# Antibody Fv designs against an RNA recognition motif

The target is an RNA recognition motif (RRM): MVKIFVGGLRPDVSELDLVMYISLYAQVNTIKVVRDKVTKRCKGYAFLEMASQAEAEKAVSMLNGETFSGQVLNIKISEEPAPAPKPYVKASKPYENRRPRS

Starting Fv (heavy chain H: and light chain L:, each numbered sequentially; target residues take no prefix): VH: QVQLVQSGAEVKKPGASVKVSCKASGYISRTLVINWVRQATGQGLEWMGWIFIRINMEGYAQKFQGRVTMTRNTSISTAYMELSSLRSEDTAVYYCARAEYLGGTIALAYWGQGTTVTVSS VL: QSVLTQPPSVSAAPGQKVTISCSGSSSNIGGSGVSWYQQLPGTAPKLLIYDNNNRPSGIPDRFSGSKSGTSATLGITGLQTGDEADYYCGTYDPSTDTVAVFGGGTKLTVL

This is the structural model for those sequences.
């Protein structure tokens, strides 16, 4: 699997929304949204694992510089491992007990 | 044409579990996301969660966290919803629905026929 | 309780016009497109309107939608007895990954 960096994300970015959007063009396997430890809001970027090098290149070519939720995406293939996951595994799971979590 | 076909009606006792299936057919994309929505008799729609068929991702509504489990079988394009520790207030029609990007937003574009689950002693 | 507020019922005569309101907040209707669902008696819901004002194929143009701020409206003109149904607004709330935040539903009676 090949990792990509996706920047240009709003603080209230939705993993579901982002994955559904990117999946229109390329096969995504996992997502890790980078969040502030205290506020739990997105720091403006995420890492995705793509199914292959070809899928990662397709995501970059089709989506880098495109607008998502009013902001311009910055997408590139990452040579480095994603940062150790914060609790963003929870973002691929049911919502927390608190409704206002963003 | 997209179709969602659900498993048949279930009758359960309090404390049991139920597992409802939803098979998607017709055009199948890599964005196939199945949502589960229930409706008690004479009540409104209540969203329970979502699951991707082709990606290992799912999300549950807070109300159902700890009682609901959503799984998939990608090879047959089928999603499952299992609700445990059933109570009489879980008596409802359970729908699966396919979410789509339409006009730049997510909407529940296609719905299964519904599965009636009755919880009684 | 429902996050989106709808009137519990509305009624009008055949051939008349009716509107159904849906009130929400900046985190849902204010930031996301609104969908409307029609549920005929004994059937599953059907997508009627998406992204505020768009009709899926097969939905007649006497059904319309609009959004202003944190409120949305479904309009139905030329009412027919077959329009008697429950109508739900729904929207996506990206802040909680809630795919469908539903209104409480509105029962339309055609008298």
């Amino acid at each position: 699997m090949v990792k990509i960096f996706v920047g240009g994300l709003r603080p209230d970015v939705s993993e579901l929304d982002l994955v559904m959007y990117i999946s229109l063009y390329a096969q995504v396997n996992t997502i890790k949204v980078v969040r502030d430890k205290v506020t739990k809001r997105c720091k403006g970027y995420a890492f995705l694992e793509m199914a292959s090098q070809a899928e990662a290149e397709k995501a970059v070519s089709m989506l880098n510089g495109e607008t998502f939720s009013g902001q311009v995406l910055n997408i590139k293939i990452s040579e480095e491992p994603a940062p150790a996951p914060k609790p963003y595994v929870k973002a691929s799971k049911p919502y927390e007990n608190r409704r206002p979590r963003s | 044409q997209v179709q969602l076909v659900q498993s048949g009606a279930e009758v359960k006792k309090p404390g049991a579990s139920v597992k409802v299936s939803c098979k998607a057919s017709g055009y199948i994309s890599r964005t196939l996301v199945i949502n589960w929505v229930r409706q008690a008799t004479g009540q409104g729609l209540e969203w329970m969660g979502w699951i991707f068929i082709r990606i290992n991702m799912e999300g549950y509504a807070q109300k159902f966290q700890g009682r609901v489990t959503m799984t998939r079988n990608t090879s047959i394009s089928t999603a499952y919803m299992e609700l445990s520790s059933l109570r009489s207030e879980d008596t409802a029609v359970y729908y699966c629905a396919r979410a789509e990007y339409l006009g730049g937003t997510i909407a529940l574009a296609y719905w299964g026929q519904g599965t009636t689950v009755t919880v009684s002693s | 309780q429902s996050v989106l507020t709808q009137p519990p019922s509305v009624s009008a005569a055949p051939g008349q016009k009716v509107t159904i309101s849906c009130s929400g907040s900046s985190s849902n209707i204010g930031g996301s497109g609104v969908s409307w669902y029609q549920q005929l008696p004994g059937t599953a819901p059907k997508l009627l309107i998406y992204d505020n004002n768009n009709r899926p194929s097969g939905i007649p143009d006497r059904f319309s939608g609009s959004k202003s701020g944190t409120s949305a409206t479904l309009g139905i003109t030329g009412l027919q007895t077959g329009d008697e149904a429950d109508y739900y607004c729904g929207t996506y709330d990206p802040s909680t990954d809630t795919v469908a935040v539903f209104g409480g539903g509105t029962k339309l009676t055609v008298l």

All structures and binding effects here are model predictions, and experiments might show otherwise.

## 1. H:Glu58→Leu, H:Tyr101→Arg and L:Thr98→Pro

Incorporating H:Glu58→Leu, H:Tyr101→Arg and L:Thr98→Pro is predicted to leave affinity about the same. In CDR-H3, arginine replaces tyrosine's hydrogen bonds to Asp17 with a salt bridge, keeps Tyr21 and exchanges Met20 for Phe68. The other two new residues only graze the target, and the pose shifts. Individual effects could be cancelling out. The starting design remains the current lead.

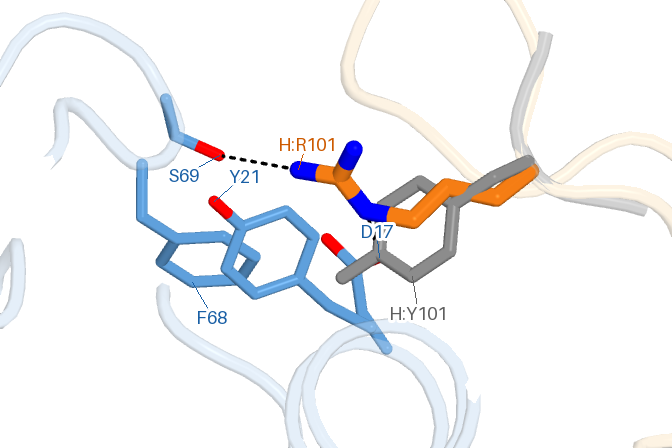
H:Tyr101→Arg near Asp17, Tyr21 and Phe68, with the old binder overlaid on the new pose (old side chain gray, new orange, target residues blue). Throughout, dashed lines are the polar contacts of just the one model drawn; only those that persist from model to model count as bonds in the text.

## 2. H:Arg30→Thr

Predicted affinity after H:Arg30→Thr stands above that of the current lead. In CDR-H1, arginine hydrogen-bonds to the backbone of Ser23, Leu24 and Tyr25, whereas threonine only brushes Ser23. Losing these contacts does not explain the gain, though the shorter side chain may let the Fv settle into a better pose. The edit is carried forward.

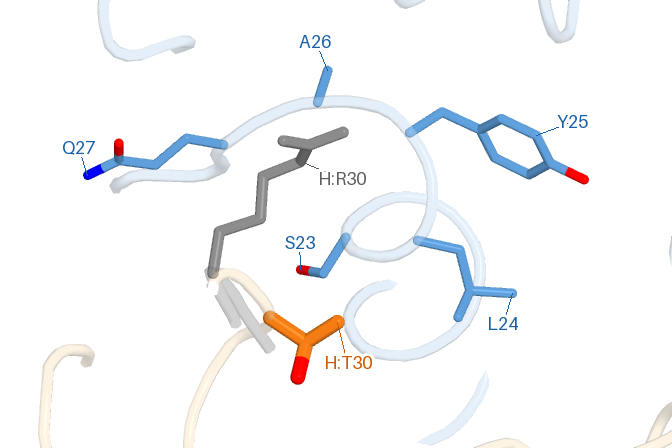
H:Arg30→Thr beside the target stretch from Ser23 to Gln27.

## 3. H:Glu100→Ile

The computed result of H:Glu100→Ile is much weaker binding. This CDR-H3 glutamate makes only marginal contact with Met20, and the variant cannot be placed reliably on the target, so contacts offer no explanation. Glutamate may instead support the loop's shape. The edit is dropped.

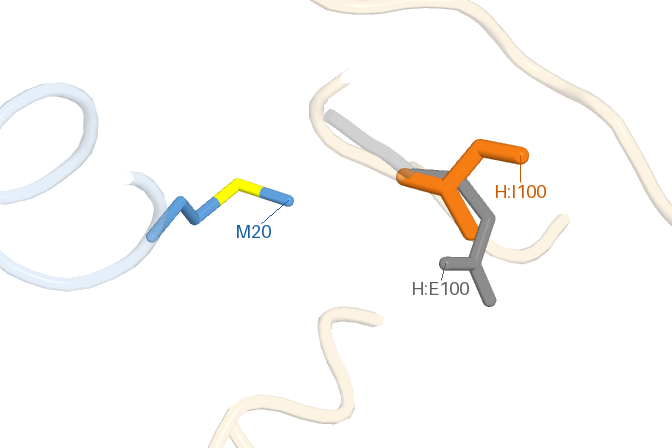
H:Glu100→Ile near Met20, with the variant overlaid on the earlier design's pose.

## 4. L:Asp97→Gly

Introduce L:Asp97→Gly and predicted binding declines. The CDR-L3 aspartate hydrogen-bonds to Ser14 while sitting near the like charge of Glu15. Glycine makes no lasting contact, and the pose shifts. Losing the hydrogen bond, and perhaps loosening the loop, seems to outweigh any relief from repulsion. Aspartate stays.

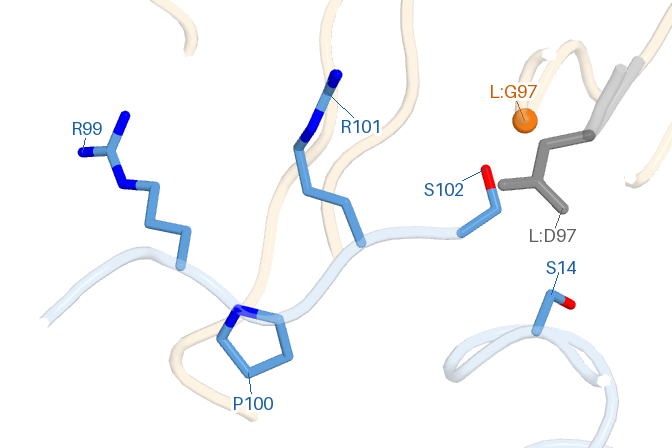
L:Asp97→Gly with Ser14 and target residues Arg99 to Ser102.

## 5. L:Asp97→Tyr

Incorporating L:Asp97→Tyr is expected to reduce affinity. Tyrosine hydrogen-bonds to Glu15 and rests against Tyr88 and Ala91, and neighbouring contacts rearrange as the Fv moves. Like glycine, however, it gives up the bond to Ser14, which suggests that a small hydrogen-bond acceptor suits this spot. The current lead is unchanged.

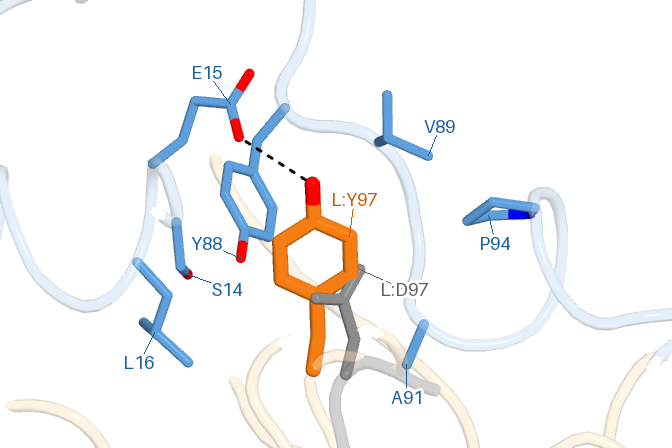
L:Asp97→Tyr near Ser14, Glu15, Tyr88 and Ala91, with the old binder overlaid on the new pose.

## 6. H:Met57→Lys, H:Glu58→Lys and L:Thr96→Leu

Modelled affinity after H:Met57→Lys, H:Glu58→Lys and L:Thr96→Leu stands below that of the current lead. In CDR-H2, methionine's packing against Glu15 and Ile31 gives way to a salt bridge with Glu15, and the pose shifts. Neither H:Lys58 nor L:Leu96 holds a steady contact. Lost nonpolar packing is a plausible cause, but the edits are not separated. None is kept.

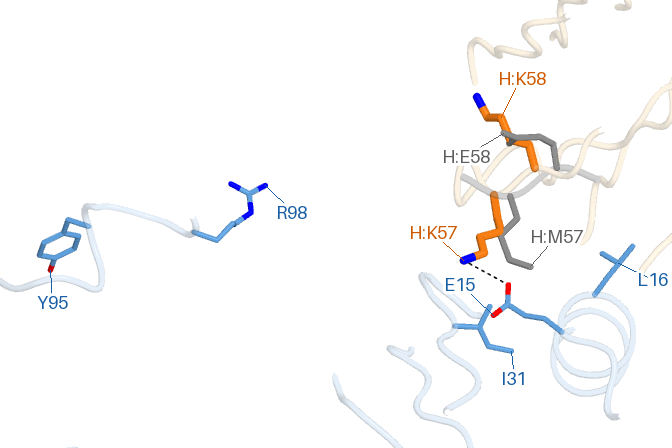
H:Met57→Lys and H:Glu58→Lys with Glu15, Ile31 and Arg98.

## 7. H:Met57→Tyr

For H:Met57→Tyr, computed binding is far weaker. Methionine lies against Glu15 and Ile31, but the tyrosine design yields no trustworthy pose to compare. A rigid, bulky ring may not fit where an aliphatic chain does. Methionine stays.

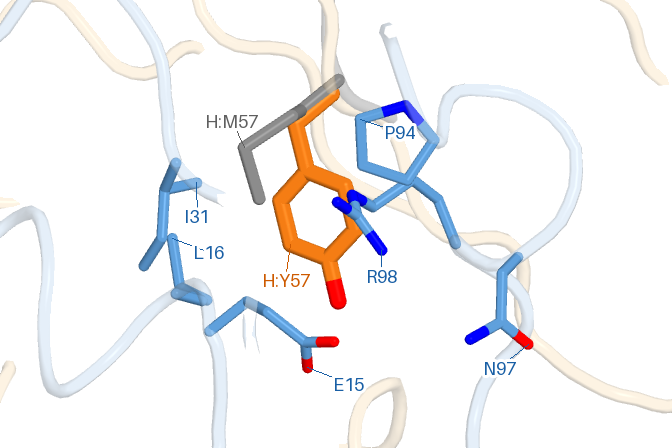
H:Met57→Tyr near Glu15, Leu16 and Ile31, with the variant overlaid on the earlier design's pose.

## 8. H:Thr31→Val, H:Glu58→Lys and L:Tyr92→Phe

Introduce H:Thr31→Val, H:Glu58→Lys and L:Tyr92→Phe and you get a predicted improvement in binding. H:Val31 and L:Phe92 lose hydrogen bonds to Ser23 and Ser14, respectively, but lie against those residues. Where H:Glu58 only skims Arg98, H:Lys58 touches Val89 and forms backbone-to-backbone hydrogen bonds with Tyr88 and Lys90. In the shifted pose, H:Asn56 also pairs with the Tyr88 backbone, and H:Trp50 meets that residue.

This strand pairing may underlie the gain, but the same lysine makes no such bonds in design 6, and no single edit can be credited. All three are carried forward.

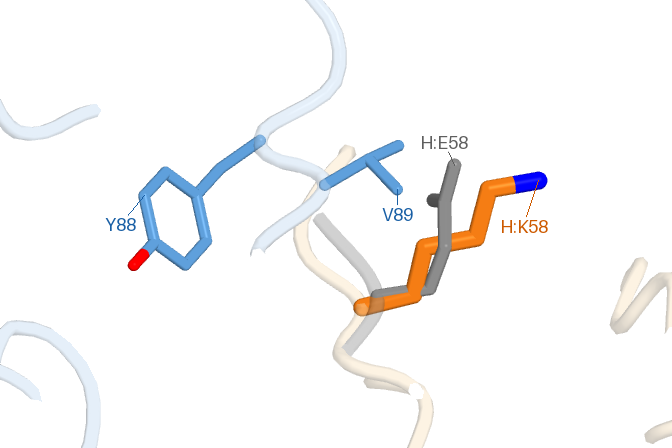
H:Glu58→Lys beside Tyr88 and Val89, with the old binder overlaid on the new pose.

## 9. H:Met57→Leu, H:Lys58→Ile and H:Glu100→Leu

Incorporating H:Met57→Leu, H:Lys58→Ile and H:Glu100→Leu is predicted to lower affinity. H:Leu57 keeps Val19 and Ile31 but trades Tyr88 for Glu15. H:Ile58 loses the strand pairing, and H:Gln62 leaves Ser92 and Lys93. H:Leu100, like glutamate, hardly reaches Met20. Either release of the strand or a disturbed CDR-H3 could be responsible. The edits are dropped.

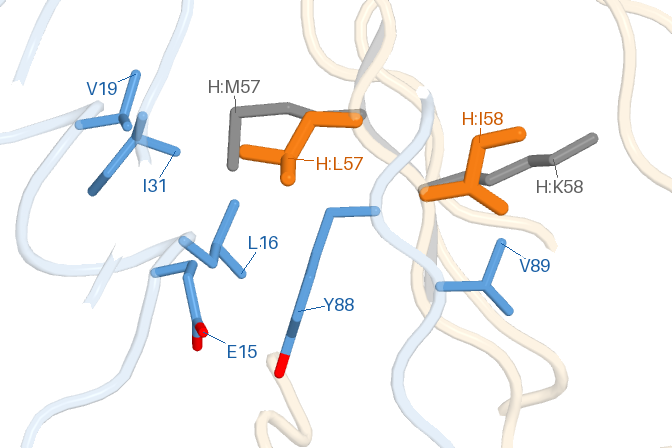
H:Met57→Leu and H:Lys58→Ile with Glu15, Val19, Ile31, Tyr88 and Val89.

## 10. L:Phe92→Lys

Expected affinity after L:Phe92→Lys is roughly level with that of the current lead. The ring's contacts with Ser14 and Asp17 are replaced by a salt bridge to Asp17, while H:Tyr101 loses its hydrogen bond to that same carboxylate. The gains and losses may balance. Phenylalanine stays.

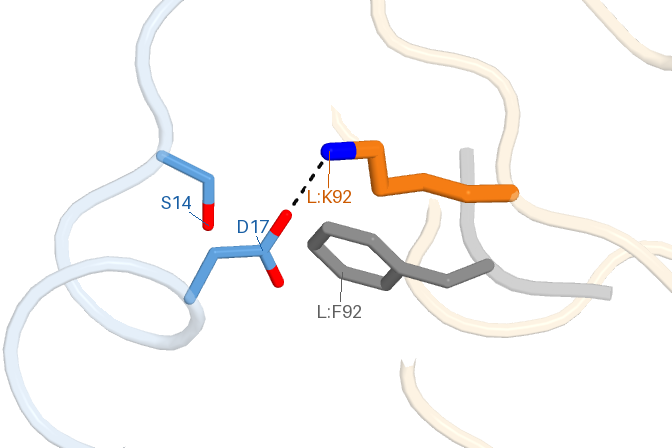
L:Phe92→Lys beside Ser14 and Asp17.

## 11. H:Met57→Leu

Computed binding with H:Met57→Leu alone is essentially unaltered. Leucine still covers Val19 and Ile31, although the pose shifts and it loses Tyr88, as do H:Trp50 and H:Asn56. Aliphatic packing here seems sufficient, so the decline in design 9 probably involves its other edits. The current lead keeps methionine.

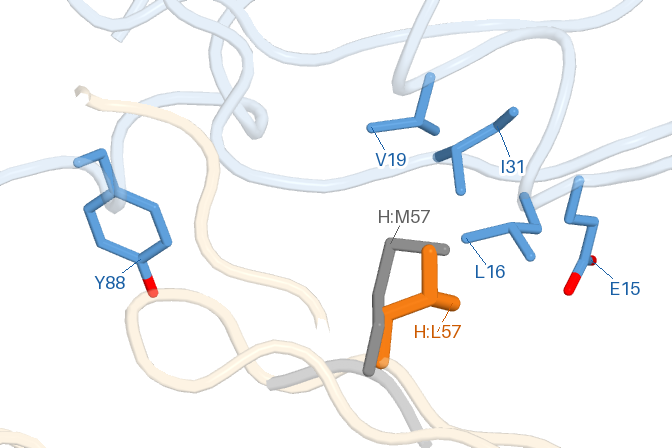
H:Met57→Leu among Val19, Ile31 and Tyr88.

## 12. L:Thr96→Gln

Introduce L:Thr96→Gln and the result is a decline in modelled binding. This CDR-L3 position moves its backbone hydrogen bond from Ser92 to Lys90 and picks up Arg98, while other light-chain residues reach Tyr95. Meanwhile, H:Tyr101 loses its bond to Asp17 and L:Phe92 leaves Ser14. The new peripheral contacts may be worth less than these central ones. Threonine stays.

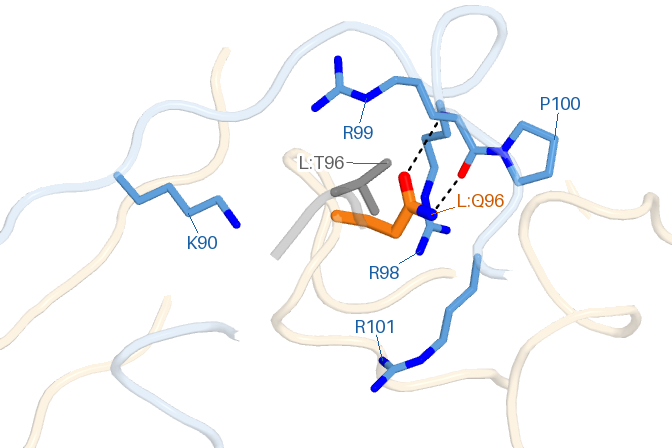
L:Thr96→Gln with Lys90 and target residues Arg98 to Arg101.

## 13. H:Tyr101→Arg

Incorporating H:Tyr101→Arg alone is predicted to boost affinity greatly. A salt bridge replaces the hydrogen bond to Asp17, and the long side chain still lies along Met20 and Tyr21, though no longer Leu24. L:Asp97 also gains a hydrogen bond to the Leu16 backbone.

Arginine probably suits this helix by matching both its charge and its nonpolar surface. Design 1 includes the same edit without a net gain, so the surrounding sequence appears to matter. The edit is carried forward.

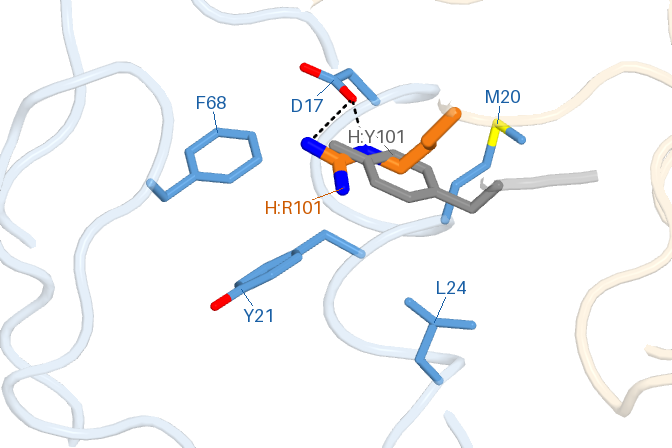
H:Tyr101→Arg with Asp17, Met20, Tyr21, Leu24 and Phe68.

## 14. H:Phe52→Leu

Predicted affinity after H:Phe52→Leu falls below that of the current lead. The CDR-H2 phenylalanine spans Leu16, Val19 and Met20, whereas leucine scarcely reaches the first two. This hydrophobic face of the helix apparently needs the ring's larger surface. Phenylalanine stays.

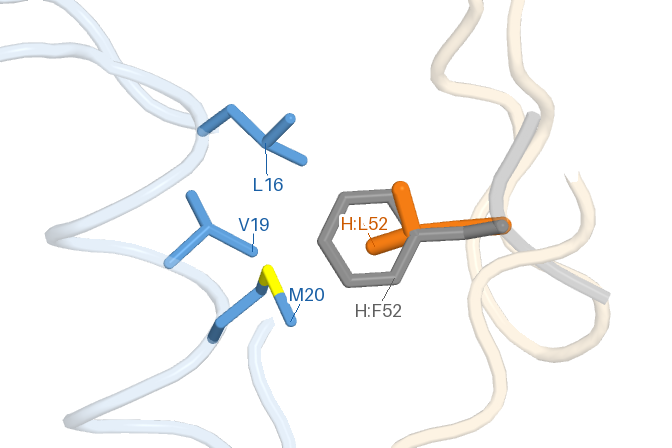
H:Phe52→Leu facing Leu16, Val19 and Met20.

## 15. H:Lys58→Thr

For H:Lys58→Thr, computed binding is about the same. Threonine loses the contact with Val89 but preserves both backbone bonds to Tyr88 and Lys90. This suggests that main-chain pairing matters more here than lysine's charge. The edit is not kept.

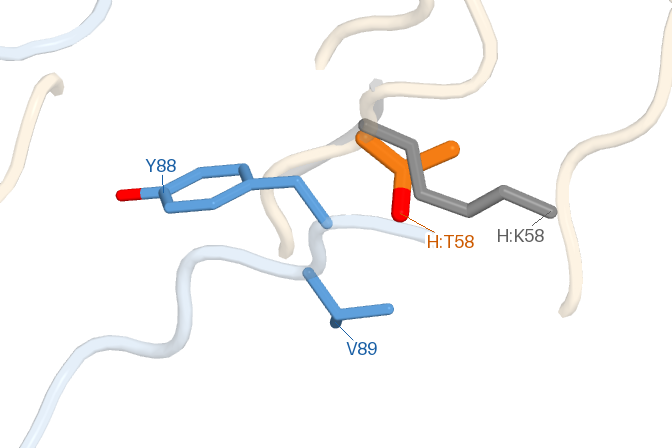
H:Lys58→Thr beside Tyr88 and Val89.

## Final design and target preferences

Design 13 is the best overall, with predicted binding far stronger than the start's. It carries H:Arg30→Thr, H:Thr31→Val, H:Glu58→Lys, H:Tyr101→Arg and L:Tyr92→Phe.

Final sequence: VH: QVQLVQSGAEVKKPGASVKVSCKASGYISTVLVINWVRQATGQGLEWMGWIFIRINMKGYAQKFQGRVTMTRNTSISTAYMELSSLRSEDTAVYYCARAERLGGTIALAYWGQGTTVTVSS VL: QSVLTQPPSVSAAPGQKVTISCSGSSSNIGGSGVSWYQQLPGTAPKLLIYDNNNRPSGIPDRFSGSKSGTSATLGITGLQTGDEADYYCGTFDPSTDTVAVFGGGTKLTVL

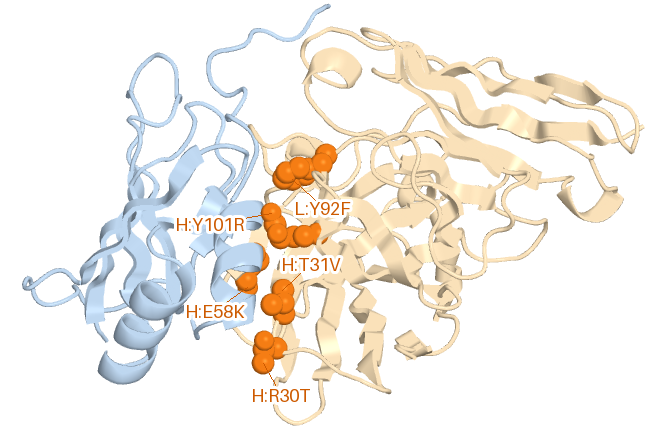
The final complex, with the target pale blue, the binder pale orange and side chains that differ from the start as orange spheres.

The predictions favor hydrophobic cover for Leu16, Val19, Met20 and Ile31, including a phenylalanine ring at H:52 and methionine or leucine at H:57, supported by H:Val33, H:Trp50 and H:Ile106. Around that patch, they favor arginine at H:101 for Asp17, aspartate at L:97 for Ser14, and compact threonine over arginine at H:30.

They also favor backbone pairing with the Tyr88–Lys90 strand, which either lysine or threonine at H:58 can maintain. Nonpolar H:Val31 and L:Phe92 belong to the best design, although their separate benefits are unresolved and lysine does about as well at L:92.

On these predictions, the edits most worth avoiding are H:Met57→Tyr and H:Glu100→Ile, followed by leucine at H:52, glutamine at L:96, and glycine or tyrosine at L:97.